Substitutions in a minibinder designed against a Micromonospora PH domain-containing protein

The target is a PH domain-containing protein from Micromonospora.

Target sequence: MWRRNFHPRLSAGPEGLILRGQWRTIRVPWSAVVRCDAGYHGITITCVDGSRVVAPAPQRSNLSRWLGRETRADVVAAYLERRAREHRRMSAGAPPRLPYEG

Starting binder sequence: MSEAEIEAISAEFGKALMEEGGLSADEARILANAFRRHLKTKSVDEVLDELAEIFADGDDEMVSEDKAQNVISAIRSYARSQ

Computed backbone of the complex, before any changes:
């Protein structure tokens, strides 16, 4: 229900993820989210159509990642995956919605 | 590369980090241990490039810019000696 802001360009709302770019905003419905992986380039969101959307990391923590430590980005990615799984359970049988601009 | 070779290279890298990078023994040990772990799946050059890029890009909890540059210089010098 409540919006969570992880980065100026990344937040999670009731309907899904909101990724704000310089020229456009991409919205990823929770039903579109298959997996979220934190990496050196940010958080990669893999969607049901096979597409991937890259969100900026909430903090630059690449040294911690290289050292094998859990980073803020790892925590955020896990949270997003959990939220997508909860949405899928509550919406069983409904077709997934795809990412869109808006 | 054998486990013995990985251990020897990692110890040598840790020493270089202290002598040329200005890191404490504890800091060098932490980096050398992670370096050793990465060498199990990556080449020496790949791991050195990754680490140098990390220090060059910066980190929200990173040491001073001057210290980061010293570490980058030590990494590059070590890479040339390989």
């Amino acid at each position: 229900m409540w919006r969570r802001n992880f980065h100026p360009r990344l937040s999670a709302g009731p309907e899904g993820l909101i990724l704000r770019g310089q020229w456009r905003t991409i919205r990823v419905p929770w039903s579109a989210v298959v997996r979220c992986d934190a990496g050196y380039h940010g958080i990669t969101i893999t969607c049901v159509d096979g597409s991937r959307v890259v969100a900026p990391a909430p903090q630059r923590s690449n040294l911690s990642r290289w050292l094998g430590r859990e980073t803020r980005a790892d925590v955020v990615a896990a949270y997003l995956e959990r939220r997508a799984r909860e949405h899928r359970r509550m919406s069983a049988g409904a077709p997934p919605r795809l990412p869109y601009e808006g | 590369m054998s486990e013995a070779e990985i251990e020897a290279i990692s110890a040598e890298f840790g020493k270089a980090l202290m002598e040329e990078g200005g890191l404490s023994a504890d800091e060098a040990r932490i980096l050398a241990n992670a370096f050793r772990r990465h060498l199990k799946t990556k080449s020496v050059d790949e791991v050195l490039d990754e680490l140098a890029e990390i220090f060059a890009d910066g980190d929200d909890e990173m040491v001073s810019e001057d210290k980061a540059q010293n570490v980058i210089s030590a990494i590059r010098s070590y890479a040339r000696s390989q």

All structures here are computed, and every statement about binding rests on a prediction rather than a measurement.

1. Engineered into the starting design, the Leu31→Phe substitution is predicted to leave binding about the same. In helix 2 of the binder, Leu31 only grazes target Leu63, Trp66 and Leu67, whereas the larger phenyl ring rests against all three. Binder Phe35 also gains contact with target Trp66. An aromatic ring is compatible with this hydrophobic patch, but the closer fit brings no computed advantage. The starting design remains the parent, meaning the best design so far and the basis of the next mutant.

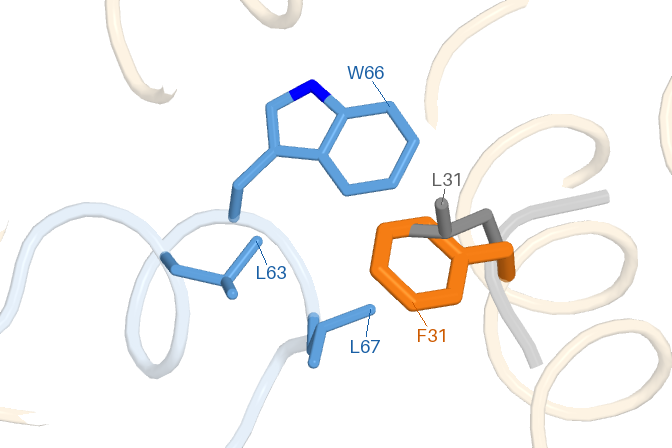
Leu31→Phe beside target Leu63, Trp66 and Leu67, with the old side chain in gray, the new one in orange and target residues in blue. In every panel, a dashed line is a polar contact in that particular model; the text goes by what most predictions agree on, which may be fewer bonds.

2. Binding is next modelled for Lys67→Glu, which weakens it. Binder Lys67, in helix 4, has no consistent contact with the target, and the mutant cannot be placed on the target reliably. The contacts therefore do not explain why this charge reversal is unfavorable. The parent is retained.

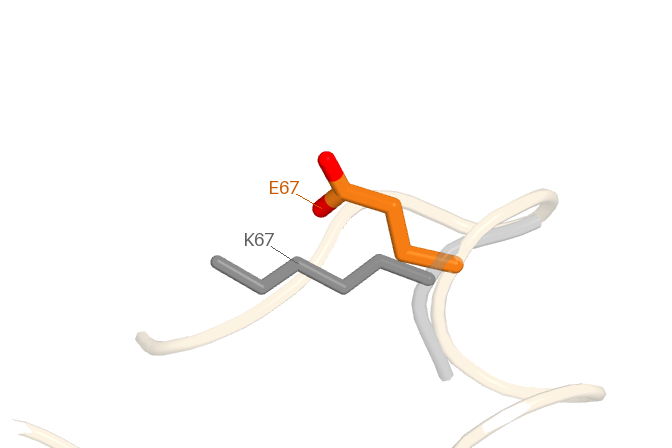
Lys67→Glu, with no target residue near enough to be drawn.

3. According to the model, Asp26→Arg likely has no effect on binding. Neither the short acidic side chain nor the long basic one makes a lasting contact with the target from this helix 2 position. The new charge apparently has no partner in this pose, and the substitution is not kept.

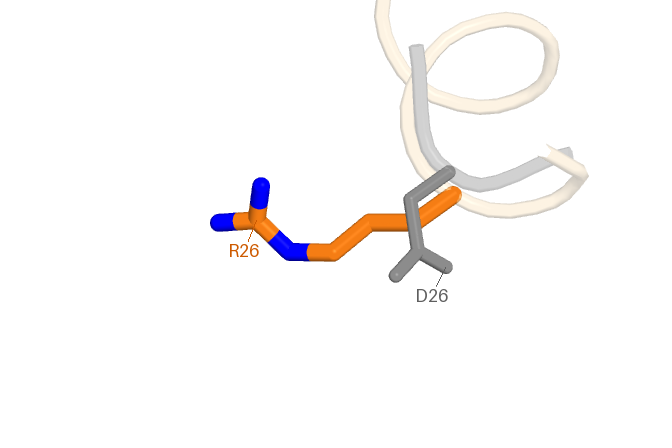
Asp26→Arg, with no target residue in drawing range.

4. With Leu31→Ile, Leu51→Ala, Ile54→Leu and Phe55→Leu together, predicted binding comes out weaker than for the parent. The last three positions form a hydrophobic face on binder helix 3: Leu51 lies against target Trp66, Ile54 against Asn62, Leu63 and Trp66, and Phe55 against Leu63. Binder Leu31 lightly touches the same patch. The mutant has no dependable pose. The smaller side chains at 51 and 55 may leave gaps, but no single substitution can be blamed, and none is kept.

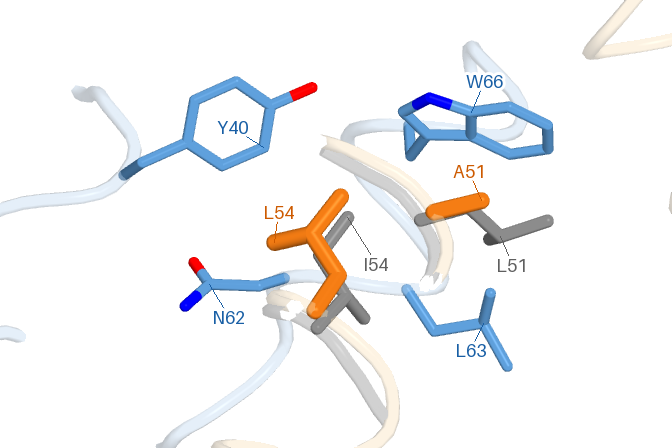
Ile54→Leu and Leu51→Ala with target Tyr40, Asn62, Leu63 and Trp66.

5. For Ile54→Thr, the affinity prediction is sharply down. Binder Ile54 sits against target Asn62, Leu63 and Trp66, and with threonine the model no longer settles on a binding mode. Threonine retains the β-branch but is shorter and carries a hydroxyl, so the loss suggests that this site needs nonpolar bulk. The parent keeps Ile54.

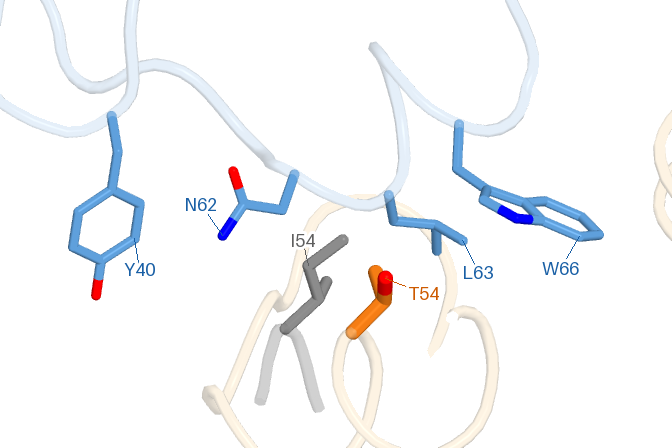
Ile54→Thr with target Tyr40, Asn62, Leu63 and Trp66.

6. Introduced together, Asp26→Arg, Leu31→Phe, Asn33→Arg and Met62→Ile are predicted to tighten binding. The binder shifts on the target and engages the helix that runs through target Val75 and Arg82. Binder Arg26, at a position previously out of contact, lies against target Ala77 and Ala78, hydrogen-bonds to the Cys36 backbone and forms a salt bridge with Glu81. Binder Phe31 nestles among target Leu63, Leu67 and Val75, while Arg33 goes from no contact to brushing target Thr71. In the loop after helix 3, binder residue 62 exchanges target Leu63 for Val75 and Tyr79.

The unchanged binder Glu27 now reaches target Ala78, Tyr79 and Arg82, although binder Ile30, Phe55 and Asp59 each give up a contact. Asp26→Arg and Leu31→Phe are each neutral alone, so the gain presumably depends on the combination or on the other two substitutions. All four are carried forward in the new parent.

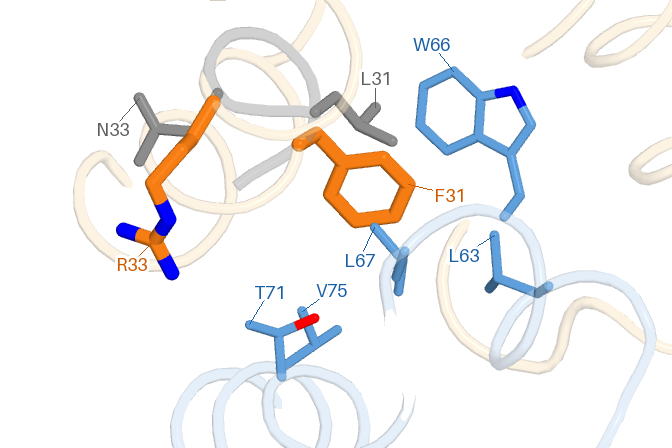
Leu31→Phe and Asn33→Arg with target Leu63, Trp66, Leu67, Thr71 and Val75.

7. Binding is computed for Glu27→Asp, Val47→Ala, Leu51→Asp and Glu61→Met combined, a set that greatly impairs it. In the parent, binder Glu27 lies against target Ala78, Tyr79 and Arg82 and pairs with the charge of Arg82. Binder Val47 and Leu51 cover target Trp66, and Glu61 contacts target Arg4. No reliable pose emerges for the mutant. A shorter reach at 27, less bulk at 47, a carboxylate beside the tryptophan ring and the lost charge at 61 could each contribute. The set is discarded.

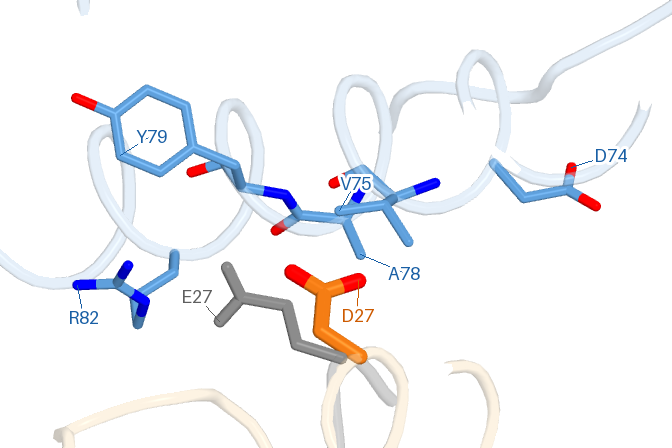
Glu27→Asp with target Asp74, Val75, Ala78, Tyr79 and Arg82.

8. By the model's account, the combination of Val47→Ile, Ile54→Leu, Asp57→Glu and Ile62→Leu likely diminishes binding. Binder Ile47 has only slight contact with target Trp66, where valine sat snugly, and Leu54 keeps the same three partners as isoleucine. Binder Glu57 turns a marginal contact with target Asn62 into a hydrogen bond. Binder Leu62 stays on target Val75 and Tyr79 and adds a backbone hydrogen bond to Arg82. These contacts do not readily explain the decline, though side-chain shape may matter even in conservative exchanges. The parent stands.

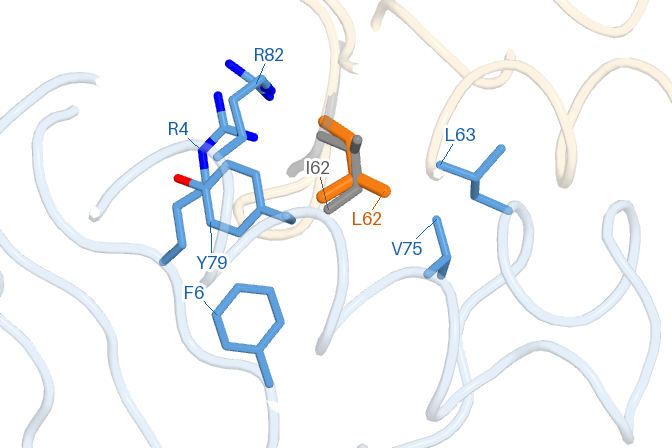
Ile62→Leu with target Arg4, Phe6, Leu63, Val75, Tyr79 and Arg82.

9. With Glu61→Gly, modelled binding is far weaker than for the parent. Binder Glu61, in the loop, rests against target Arg4 and hydrogen-bonds to it through its own backbone, whereas glycine holds no contact. The pose moves, and binder Arg26 loses target Cys36, Ala77 and Ala78. Binder Ile30 regains target Leu67, and Phe55 and Ile62 touch target Leu63, much as in the starting arrangement. Glycine removes the side chain and frees the backbone, which may undermine the loop's support of the newer pose. Glu61 is retained.

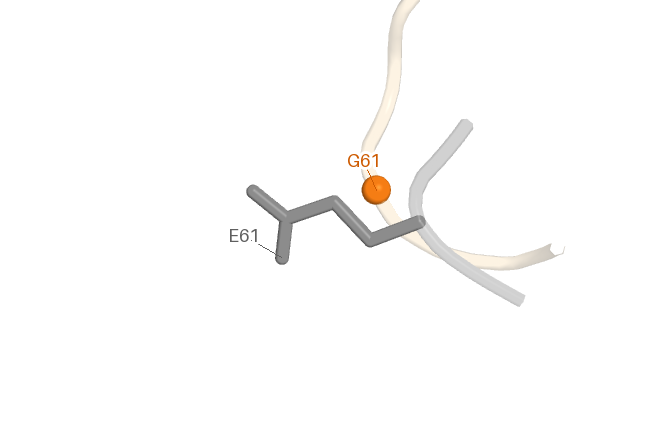
Glu61→Gly, with no target residue close enough to appear.

10. The affinity forecast for His38→Trp falls steeply. Binder His38, in helix 2, lies against target Trp66 and hydrogen-bonds to it, including to its backbone. The mutant yields no trustworthy pose. Tryptophan is much larger and presents its ring NH in a different place, so it probably cannot reproduce this compact polar fit. His38 stays.

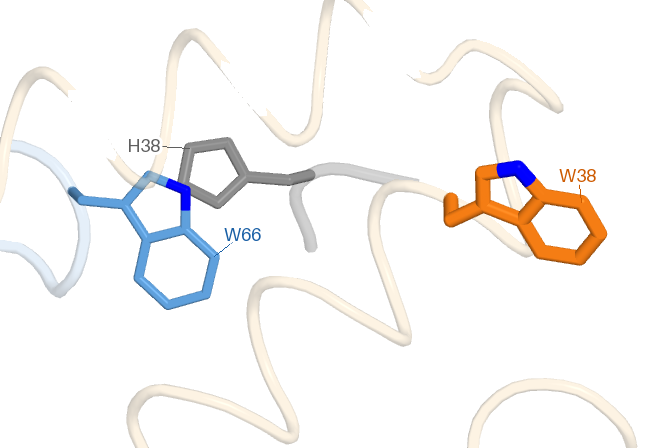
His38→Trp beside target Trp66.

11. Built into the parent, Glu27→Tyr is predicted to loosen binding greatly. Binder Glu27 contacts target Ala78 and Tyr79 and forms a salt bridge with Arg82, but tyrosine merely skims target Arg69 in a displaced pose. Binder Arg26 again loses target Cys36, Ala77 and Ala78, while Asp59 picks up target Arg60. A bulky neutral ring cannot replace the charge pair, which seems to help hold this end of helix 2 in place. The substitution is dropped.

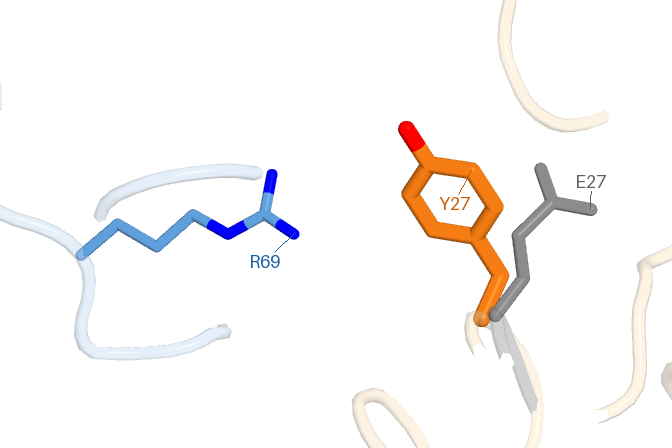
Glu27→Tyr with target Arg69.

12. Binding is modelled for Lys67→Glu on the current parent, and the substitution helps it greatly. Binder Lys67 has no stable contact, whereas glutamate forms salt bridges with target Arg82 and Arg83, despite the like charge of target Glu86 nearby. Binder Ile30 gains target Leu67, and Phe55 and Ile62 gain target Leu63. The contacts of binder Glu27 with target Tyr79 and Phe31 with target Val75 lapse, as does one hydrogen bond from His38 to target Trp66.

The same substitution is unfavorable in mutant 2. A plausible reason for the difference is that the pose adopted in mutant 6 brings helix 4 within reach of the target arginines, giving the acid something to pair with. This mutant becomes the parent.

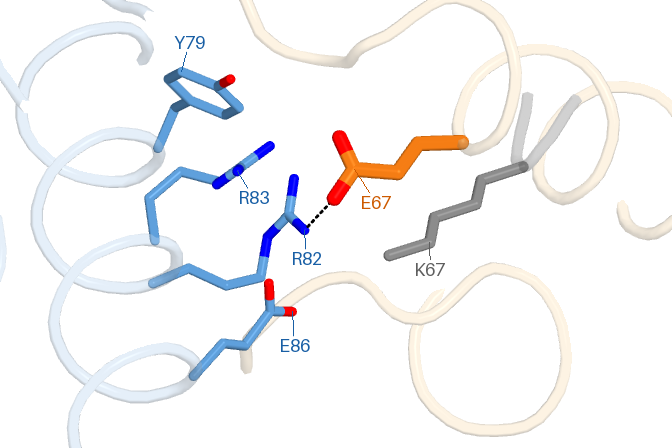
Lys67→Glu with target Tyr79, Arg82, Arg83 and Glu86.

13. The model indicates that Glu50→Asn likely reduces binding severely. Binder Glu50, in helix 3, has only a glancing contact with target Trp66, yet the mutant has no well-defined pose. So small a contact does not account for the effect. The lost negative charge or asparagine's poorer helix propensity may be involved. The parent keeps Glu50.

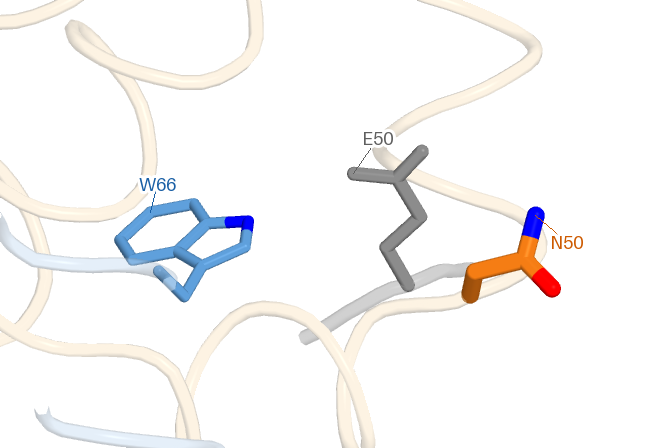
Glu50→Asn beside target Trp66.

14. With Asp60→Arg and Val63→Tyr, computed binding comes out stronger than for the parent. Both lie in the binder loop. Asp60 has no persistent contact, and its arginine replacement only brushes target Leu63. Binder Val63 loosely borders target Arg4, Tyr79 and Arg82, whereas tyrosine settles against target Leu63, Val75 and Tyr79.

Binder Glu27 recovers target Tyr79, Phe31 recovers target Val75, and Asp59 gains target Asn62. Binder Ile62 leaves target Leu63, and Glu67 loses its bridge to target Arg83 but also its proximity to Glu86. The ring's fuller coverage of a hydrophobic surface is an attractive explanation, but neither substitution is tested alone. Both pass into the new parent.

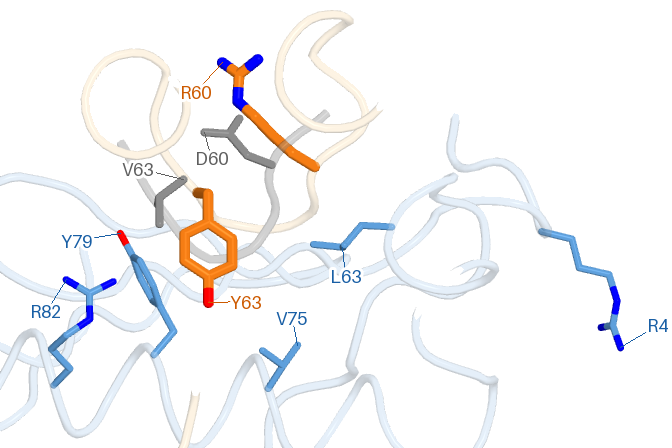
Val63→Tyr and Asp60→Arg with target Arg4, Leu63, Val75, Tyr79 and Arg82.

15. For Leu51→Tyr, predicted affinity is essentially flat. Both side chains lie against target Trp66. Binder Glu50 gains a hydrogen bond and close contact with that tryptophan, and Ile62 gains target Val75. In exchange, binder Glu27 loses target Tyr79, Phe35 loses target Trp66 and Ile54 loses target Asn62. The site appears to accept a larger ring without profiting from it, and Leu51 is retained.

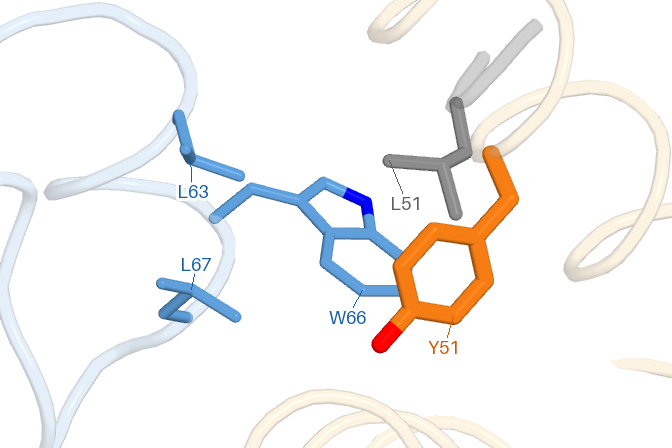
Leu51→Tyr with target Leu63, Trp66 and Leu67.

16. Placed in the parent, Phe31→Glu is expected to weaken binding drastically. Binder Phe31 sits among target Leu63, Leu67 and Val75, and the glutamate mutant cannot be positioned with confidence. Burying a carboxylate among these aliphatic side chains would probably cost its hydration without supplying a charge partner. The substitution is not kept.

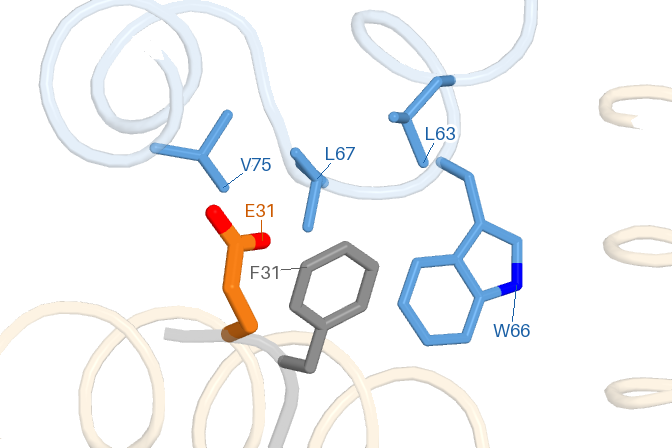
Phe31→Glu with target Leu63, Trp66, Leu67 and Val75.

The best design overall is mutant 14, which carries Asp26→Arg, Leu31→Phe, Asn33→Arg, Asp60→Arg, Met62→Ile, Val63→Tyr and Lys67→Glu. It is predicted to bind far better than the starting design, and its interface is modelled with confidence.

Final binder sequence: MSEAEIEAISAEFGKALMEEGGLSAREARIFARAFRRHLKTKSVDEVLDELAEIFADGDREIYSEDEAQNVISAIRSYARSQ

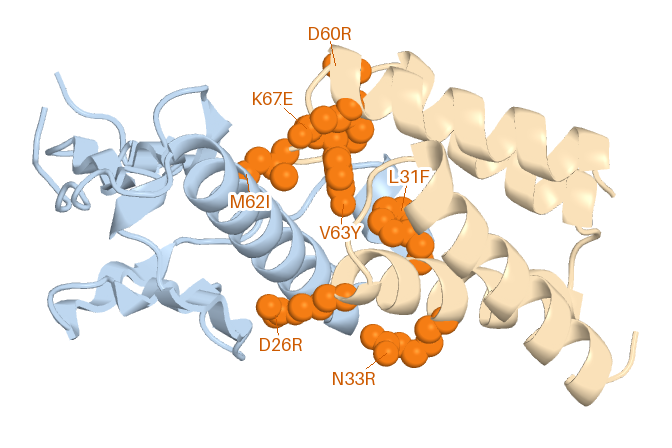
The final complex, with the target in pale blue, the binder in pale orange and side chains that differ from the start as orange spheres.

The predictions favor a binder that covers target Leu63, Trp66 and Leu67 with nonpolar side chains and extends onto Val75 and Tyr79. Binder Phe31, Ala34, Phe35, Val47, Leu51, Ile54 and Phe55 surround the first patch, with leucine or tyrosine acceptable at 51. Binder Tyr63 spans the two patches, and Ile62 reaches target Leu10, Ala12 and Tyr79. At the edge, binder Arg37 and His38 hydrogen-bond to the target backbone around Trp66, while Asp59 and Glu61 engage target Ser61 to Leu63.

The models also favor matched charges along the second target helix: arginine at binder 26 for target Glu81, and glutamates at binder 27 and 67 for target Arg82. The charges at 26 and 67 appear useful only once the pose brings their partners within reach. The predictions disfavor charged or polar residues at binder 31 and 54, bulky rings in place of Glu27 or His38, glycine at 61 and asparagine at 50.